The target is a bacterial ribonuclease P protein component.

Target sequence: MLLVSTIKSSREIDAVFRSAQRSAQPSVIVLASRTPDGRGPEGRVAFVAGKKTGNAVRRNRSKRVLREAVRRTGGPWGGYDIVVIARANTHSATPEGLDHELRRALARLGVAGEPA

Starting antibody Fv, numbered sequentially along each chain: VH: EVKLVESGGGLVKPGGSLKLSCAASGFTYSKYLMSWVRQTPEKRLEWVATINQSGELNYSLDSVKGRFTFFRDNARNTLYLQMSSLRSEDTAMYFCSRIDRLANTIYWGQGTLVTVSS VL: DVLMTQTPLSLPVGLGDQASISCRSSQSLDYDPVPSSLEWYLQKPGQSPKLLIYKTSNRASGVPDRFSGSGSGTDFTLKISRVEAEDLGVYYCFQGWEDPDTFGGGTKLEIK

Backbone model:
Amino acid sequence: MLLVSTIKSSREIDAVFRSAQRSAQPSVIVLASRTPDGRGPEGRVAFVAGKKTGNAVRRNRSKRVLREAVRRTGGPWGGYDIVVIARANTHSATPEGLDHELRRALARLGVAGEPA
Amino acid sequence: EVKLVESGGGLVKPGGSLKLSCAASGFTYSKYLMSWVRQTPEKRLEWVATINQSGELNYSLDSVKGRFTFFRDNARNTLYLQMSSLRSEDTAMYFCSRIDRLANTIYWGQGTLVTVSS
Amino acid sequence: DVLMTQTPLSLPVGLGDQASISCRSSQSLDYDPVPSSLEWYLQKPGQSPKLLIYKTSNRASGVPDRFSGSGSGTDFTLKISRVEAEDLGVYYCFQGWEDPDTFGGGTKLEIK
Repeated sequence: MLLVSTIKSSREIDAVFRSAQRSAQPSVIVLASRTPDGRGPEGRVAFVAGKKTGNAVRRNRSKRVLREAVRRTGGPWGGYDIVVIARANTHSATPEGLDHELRRALARLGVAGEPA
Repeated sequence: EVKLVESGGGLVKPGGSLKLSCAASGFTYSKYLMSWVRQTPEKRLEWVATINQSGELNYSLDSVKGRFTFFRDNARNTLYLQMSSLRSEDTAMYFCSRIDRLANTIYWGQGTLVTVSS
Repeated sequence: DVLMTQTPLSLPVGLGDQASISCRSSQSLDYDPVPSSLEWYLQKPGQSPKLLIYKTSNRASGVPDRFSGSGSGTDFTLKISRVEAEDLGVYYCFQGWEDPDTFGGGTKLEIK
């Protein structure tokens, strides 16, 4: 499984935020939108940790924890661009708890696609 | 075009049972979350249940747990609601809805009326 | 559950008047860095609800520009700059962030 790294441009981030649907879970926020036309069928996942989740060290830990949760739950998901956003307690959540929350969020958003 | 048609509503006494159906067409039914939403006589909208693509219950309203059973038949493009032990507070127009959270759209049927009255 | 409180419950207006409907959520619908996402629906007499505004301020397809949405945090507003007869019905705010999805109690827009 290949994970896509952090979205680098504010324009790309804004586009996802404008078009994506959302699910808030206790330890993670998930945004999902369909992959843009012309970019091929493979899904992409990006990881975001805002300033309120801690200093740079804590934010990087939160992203790492989320990256592992996405890997364990089978991302990226074909046909979808997914942004996984850390909350204040992400860094201390259990792997089992994060996996449960992530699955619930994806199910709520209807993300069940297979790779194209 | 997306079309959702509810049926099975009617007048029933408290403690009674009804089975609602929603026939879906115009889309690949098995790819979508489906929901029941009800509107009370006071015009309040309540989310009753959401059923995912595999037929698992993602959510159901606490006040109907143990009394309402939700299921879907992907081969027949039909959503079902089996109601039992009905109460007057269950009186409402029941809507079938297709949720597409990625298209930012909820499609609604016309509704079927359930009246629980002695 | 996220409680959505609408005011007023009934809003009589004259044709051509401005109308303003308020919606307050029991918890913030903002998540840094994610902007708020609140929807507005209109149910005209004899019809099912239809999407009017999504993501707080975006008009759905075919919705006239006299409709505008605004707000953040817990406080949201729908405005109609010049009410027309076709705007009559019940307006609902809606959050789809957390289970269960919840609607406001509704605001009936009617001609006085």

Everything said here about structures and binding comes from computational prediction rather than measurement.

The first replacement is light Val34 to Pro, in CDR-L1, where the valine rests against target Arg22 and Leu31. Predicted engagement of the target falls sharply, and the starting design remains the baseline. No reliable binding position emerges, perhaps because proline restricts the backbone of a loop that already has prolines on either side.

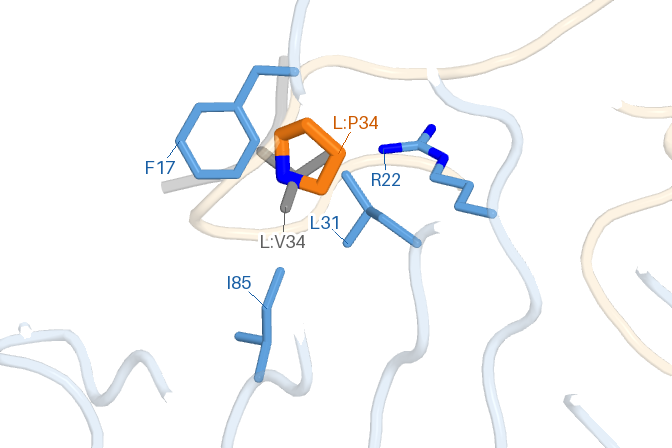
Light Val34 to Pro near target Phe17, Arg22, Leu31 and Ile85, with the old side chain gray, the new one orange and the target blue. Here and below, any dashes link polar atoms that lie close in one sampled model; the text goes by what most predictions agree on, which may be fewer bonds.

Nearby, light Ser36 only grazes target Arg22. With Ser36 to Glu, the binder is predicted to grip much worse, and the variant is dropped. An acid beside an arginine sounds attractive, but the model finds no convincing complex. The loop may not tolerate a longer, charged side chain here.

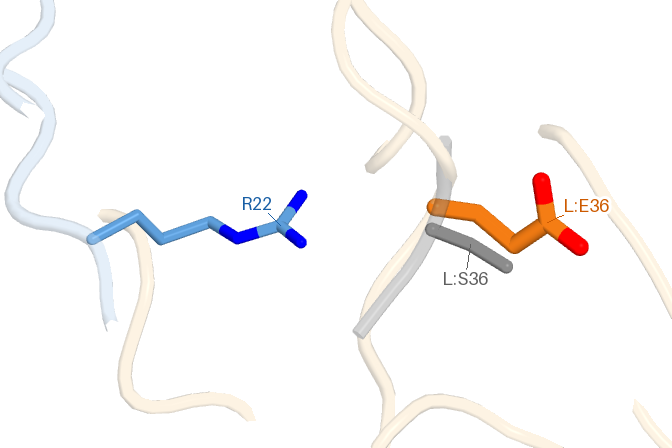
Light Ser36 to Glu beside target Arg22.

The next variant combines heavy Asn104 to Tyr, in CDR-H3, with light Glu98 to His, in CDR-L3. The asparagine hydrogen-bonds to target Gln21, while the glutamate brushes target Ala24 and Arg108. Against the baseline, the computed result is positive for binding, and both replacements carry forward.

The tyrosine lies against Gln21 without the hydrogen bond, and the histidine stays peripheral. Elsewhere, heavy Leu33 reaches target Ala107 and heavy Asn58 meets target Arg104, while light Tyr31 loses target Arg87. The ring's broad surface may help, but this variant cannot separate the two replacements.

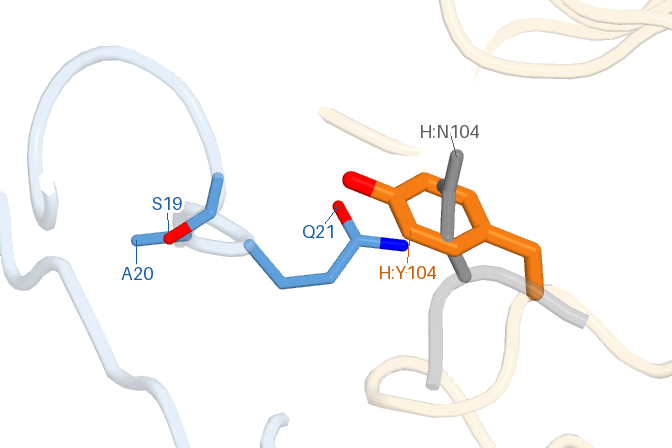
Heavy Asn104 to Tyr near target Ser19, Ala20 and Gln21.

Heavy Tyr104 to Trp is paired with light Val34 to Trp. In the baseline, the tyrosine covers target Gln21, and the valine touches target Phe17, Arg22 and Leu31. Modelled engagement drops steeply, so neither is kept. The complex becomes uncertain, possibly because one or both tryptophans are too bulky.

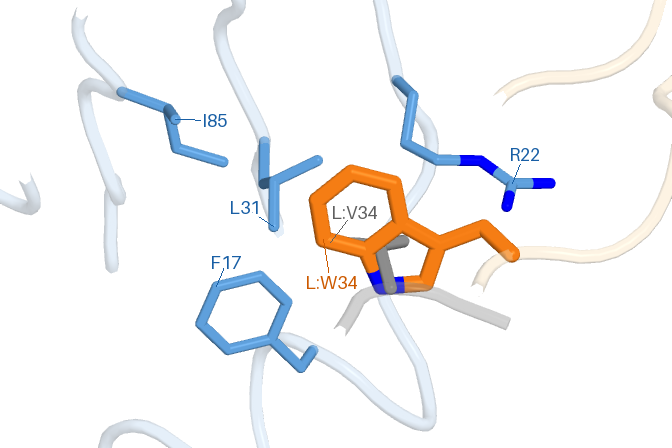
Light Val34 to Trp among target Phe17, Arg22, Leu31 and Ile85.

Heavy Tyr104 to Asn, at target Gln21, now comes with light Pro35 to Ser, where the proline's backbone hydrogen-bonds to target Arg22. With this pair, the predicted grip is much weaker, and the baseline stands. Asparagine regains its bond to Gln21 and serine keeps the bond to Arg22, though heavy Asn58 loses some contact with target Arg104. The cost may lie in the missing aromatic surface, a looser CDR-L1, or both.

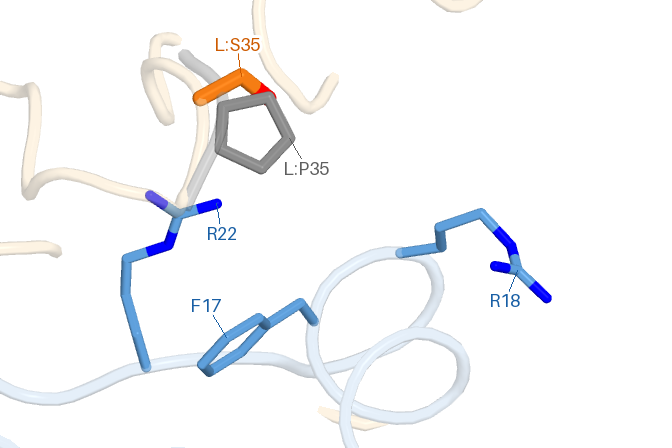
Light Pro35 to Ser near target Phe17, Arg18 and Arg22.

Light Asp99, in CDR-L3, forms a salt bridge with target Arg104 and leans on target Arg108. Computed against the baseline, Asp99 to Glu is about flat for binding, and aspartate stays. Glutamate makes the same contacts, and heavy Asn52 picks up target Glu114. The site appears to accept either length of acid.

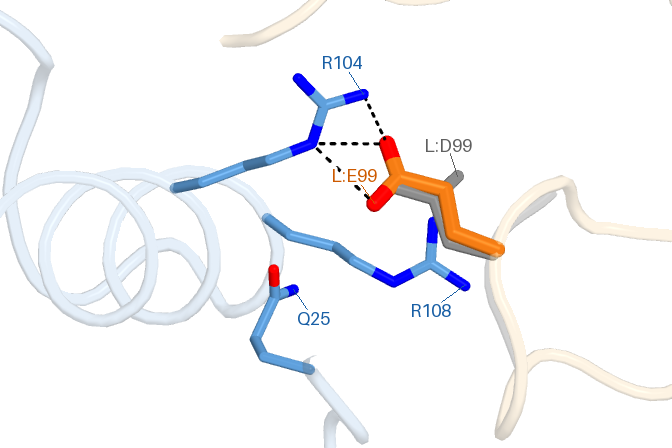
Light Asp99 to Glu near target Gln25, Arg104 and Arg108.

Heavy Tyr104 to Asn is then tried alone, removing the ring that lies on target Gln21. Predicted engagement wanes, so tyrosine is retained. The hydrogen bond to Gln21 returns, and light Lys55 gains one to the backbone of target Ser19, but these seem worth less than the ring's surface. This supports a role for tyrosine in the earlier gain. The loss is also milder than with light Pro35 to Ser included, suggesting that the serine carries its own cost.

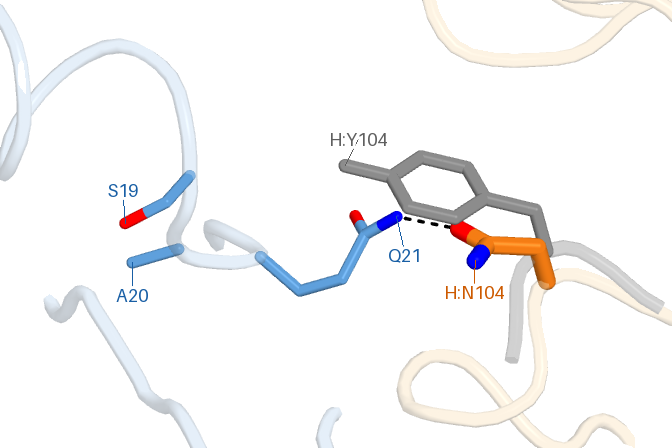
Heavy Tyr104 to Asn near target Ser19, Ala20 and Gln21.

Light Gly96, in CDR-L3, hydrogen-bonds through its backbone to target Arg108. With Gly96 to Ser, the binder is expected to grip better, and this becomes the baseline.

The backbone bond persists, and the changes appear elsewhere. Heavy Asp100 gains a salt bridge with target Arg34, and heavy Tyr104 bonds to the backbone of target Ala20. Heavy Leu33 shifts from target Ala107 and Arg108 to Gly110, while heavy Asn58 eases off target Arg104. Serine is less flexible than glycine, so it may steady the loop and subtly reseat the antibody.

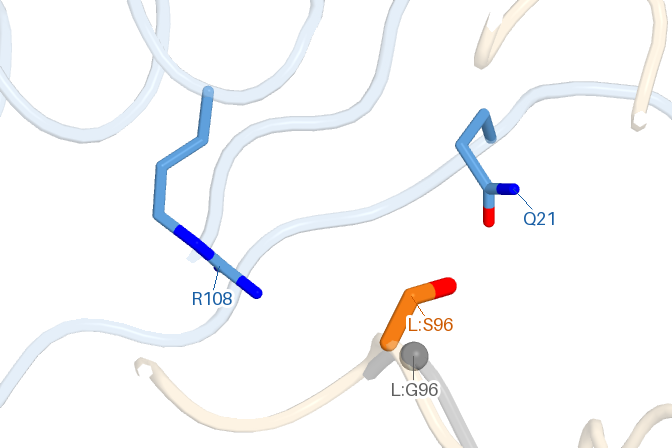
Light Gly96 to Ser near target Gln21 and Arg108.

Heavy Leu102 to Ser is combined with light Trp97 to His. The leucine, in CDR-H3, nestles against target Ala32, Arg34 and Tyr80. The tryptophan, in CDR-L3, touches target Arg22 and Ala24, with a backbone-to-backbone hydrogen bond to the latter. The computed outcome is strongly negative for binding, and both are discarded.

Serine leaves the leucine's patch and merely skims target Gln21. Histidine keeps Arg22 and the backbone bond but no longer sits against Ala24, and the salt bridge from heavy Asp100 disappears. Both replacements give up nonpolar surface, so either could be responsible.

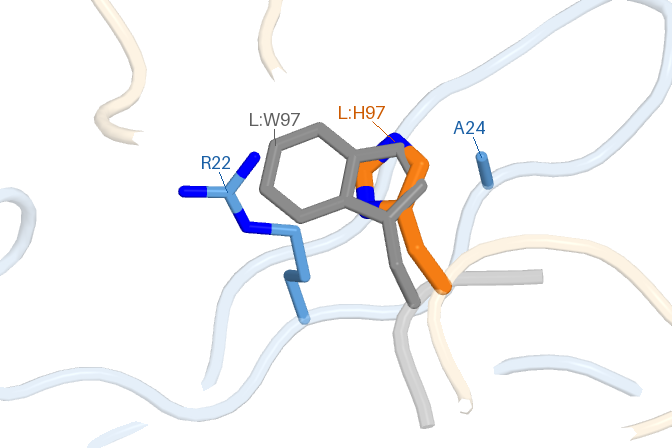
Light Trp97 to His beside target Arg22 and Ala24.

Light Ser37 to Ile comes with light Asp99 to Gly. The serine touches target Arg22, and the aspartate forms salt bridges with target Arg104 and Arg108. Predicted engagement falls heavily, leaving the baseline in place. No dependable arrangement is found. Lost charge pairing and crowding near Arg22 are both plausible causes.

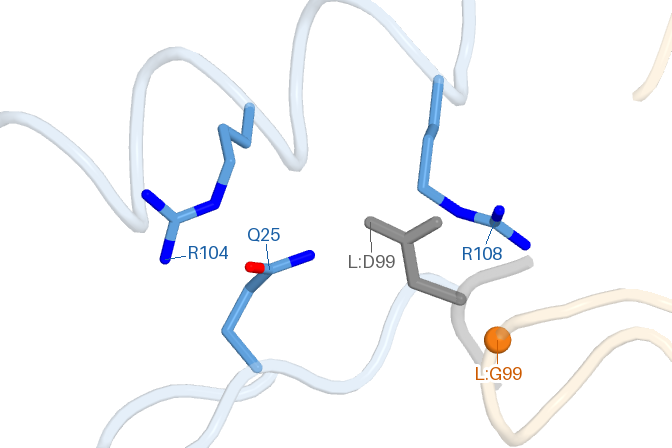
Light Asp99 to Gly near target Gln25, Arg104 and Arg108.

Light Ser37 to Leu changes that serine beside target Arg22 on its own. The modelled grip is much worse, and serine stays. Again the antibody finds no settled position, suggesting that a larger, greasy side chain fits poorly against this arginine.

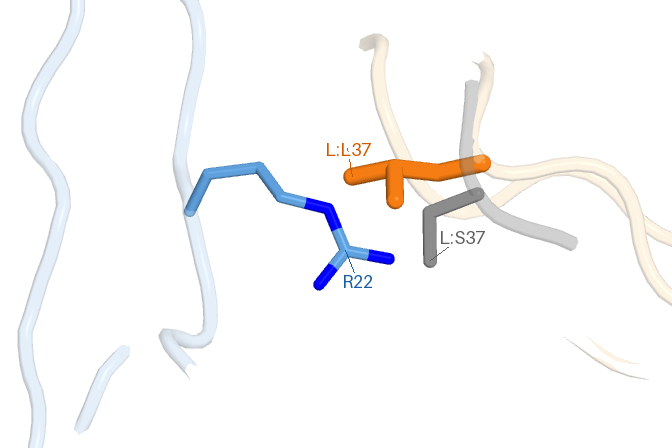
Light Ser37 to Leu beside target Arg22.

Heavy Tyr104 to Ser replaces the residue that now both covers target Gln21 and bonds to the backbone of target Ala20. Relative to the baseline, the computed effect on binding is negative, so it is not kept. Serine makes no lasting contact. Heavy Leu102 also loses target Ala32 and Tyr80, and heavy Asp100 loses its salt bridge, although heavy Arg101 settles against Gln21. The tyrosine may therefore help position the rest of CDR-H3.

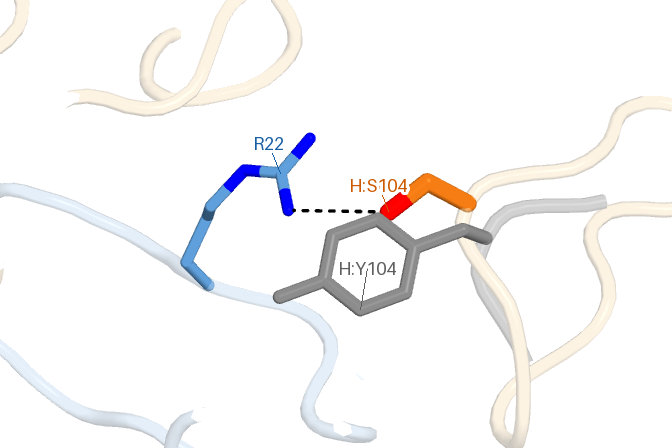
Heavy Tyr104 to Ser with target Arg22 drawn and the old binder laid onto the new pose.

Heavy Arg101 to Ala is joined by light Lys55 to Arg, in CDR-L2. The original arginine bonds through its backbone to target Gln21, and the lysine bonds to the backbone of target Arg18. Predicted engagement weakens greatly, and neither carries forward. With no trustworthy complex to inspect, the contacts cannot explain the loss or assign it to either replacement.

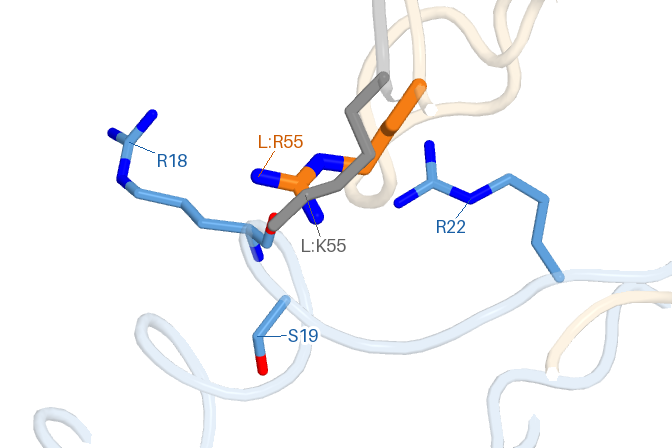
Light Lys55 to Arg near target Arg18, Ser19 and Arg22, with the variant laid onto the earlier design's pose.

Light Pro35 touches target Phe17 as well as bonding to target Arg22. With Pro35 to Tyr, the predicted grip is far weaker, and proline remains. Tyrosine trades those contacts for target Arg18, which it lies against and hydrogen-bonds to, and the heavy Asp100 salt bridge is lost. As with serine, removing proline may disturb the shape of CDR-L1.

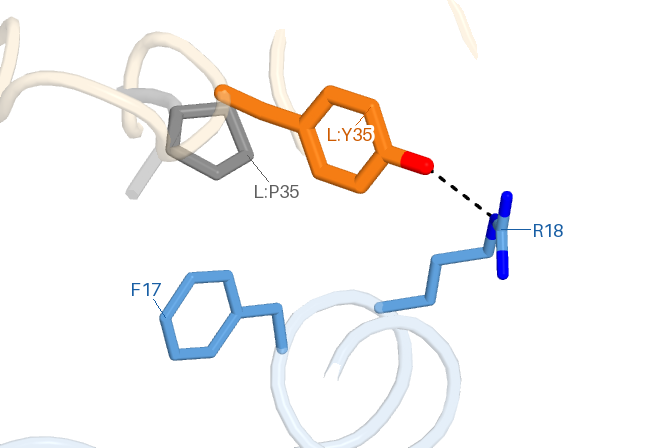
Light Pro35 to Tyr near target Phe17 and Arg18.

Light Tyr31 to Phe accompanies light Pro35 to Leu. The tyrosine, also in CDR-L1, rests on target Ile29, Ile85 and Arg87 and bonds to the backbone of target Ala86, while the proline contacts target Phe17 and Arg22. The computed result is markedly negative for binding, and the baseline holds. No credible complex forms. Phenylalanine lacks the hydroxyl, but losing proline could be enough to explain the outcome.

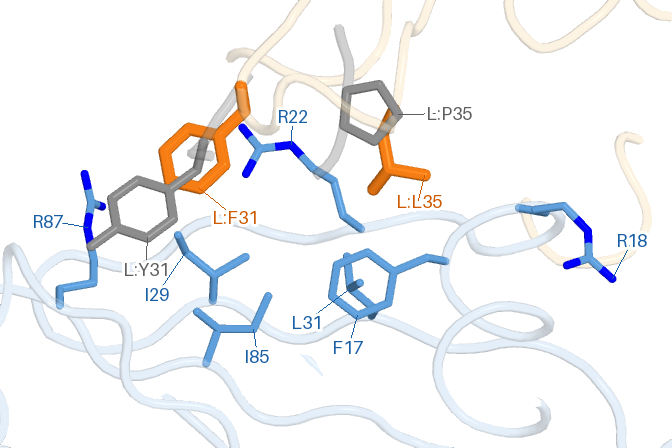
Light Tyr31 to Phe and light Pro35 to Leu near target Phe17, Arg22, Ile29, Ile85 and Arg87.

Light Tyr31 to Val alters only the tyrosine spanning target Ile29, Ile85, Ala86 and Arg87. Expected engagement declines sharply, so tyrosine is kept. Of these partners valine retains just Ile29, and light Val34 loses target Phe17, though light Asp32 finds target Lys52. Valine seems too short to cover this patch and has no hydroxyl to offer.

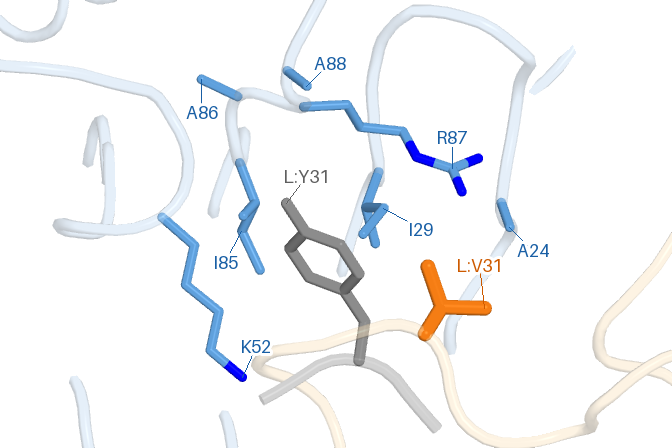
Light Tyr31 to Val near target Ile29, Lys52, Ile85, Ala86 and Arg87.

Light Trp97 to Phe changes the ring against target Arg22 and Ala24. With it, the binder is predicted to grip better, and the variant becomes the baseline. Phenylalanine keeps those contacts and the backbone bond to Ala24, adds target Ser23 and Ile29, and bonds through its backbone to target Arg108. A compact, nonpolar ring probably seats more snugly than tryptophan while offering a greasier surface than histidine.

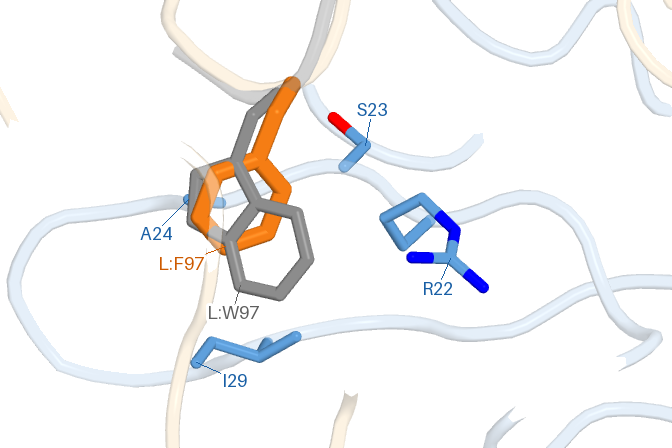
Light Trp97 to Phe among target Arg22, Ser23, Ala24 and Ile29.

That variant is the best overall, with a confidently modelled interface and far better predicted binding than the start. It carries heavy Asn104 to Tyr, light Gly96 to Ser, light Trp97 to Phe and light Glu98 to His, though the histidine is never tested alone.

Final sequence: VH: EVKLVESGGGLVKPGGSLKLSCAASGFTYSKYLMSWVRQTPEKRLEWVATINQSGELNYSLDSVKGRFTFFRDNARNTLYLQMSSLRSEDTAMYFCSRIDRLAYTIYWGQGTLVTVSS VL: DVLMTQTPLSLPVGLGDQASISCRSSQSLDYDPVPSSLEWYLQKPGQSPKLLIYKTSNRASGVPDRFSGSGSGTDFTLKISRVEAEDLGVYYCFQSFHDPDTFGGGTKLEIK

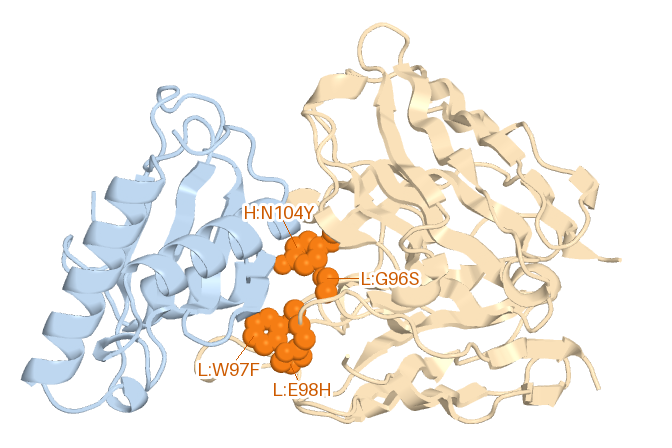
The whole final complex, with the target pale blue, the binder pale orange and side chains that differ from the start as orange spheres.

For this target, the predictions favor aromatic rings at three positions: tyrosine at heavy 104 against target Ala20 and Gln21, phenylalanine at light 97 along target Arg22 to Ala24 and Ile29, and tyrosine at light 31 against target Ile29 and Arg87. They also favor serine over glycine at light 96.

Acids meet the target's arginines, with light Asp99 at Arg104 and Arg108, light Asp101 at Arg108, and heavy Asp100 at Arg34. Glutamate does about as well at light 99. Heavy Leu102 supplies nonpolar contact with target Ala32 and Tyr80, though its contribution is not isolated.

Around target Phe17, Arg22 and Leu31, the predictions favor leaving CDR-L1 as it is, with valine at light 34, proline at 35 and small serines at 36 and 37. They argue against moving prolines into or out of this stretch, enlarging its serines, or swapping light Tyr31 or heavy Tyr104 for short side chains.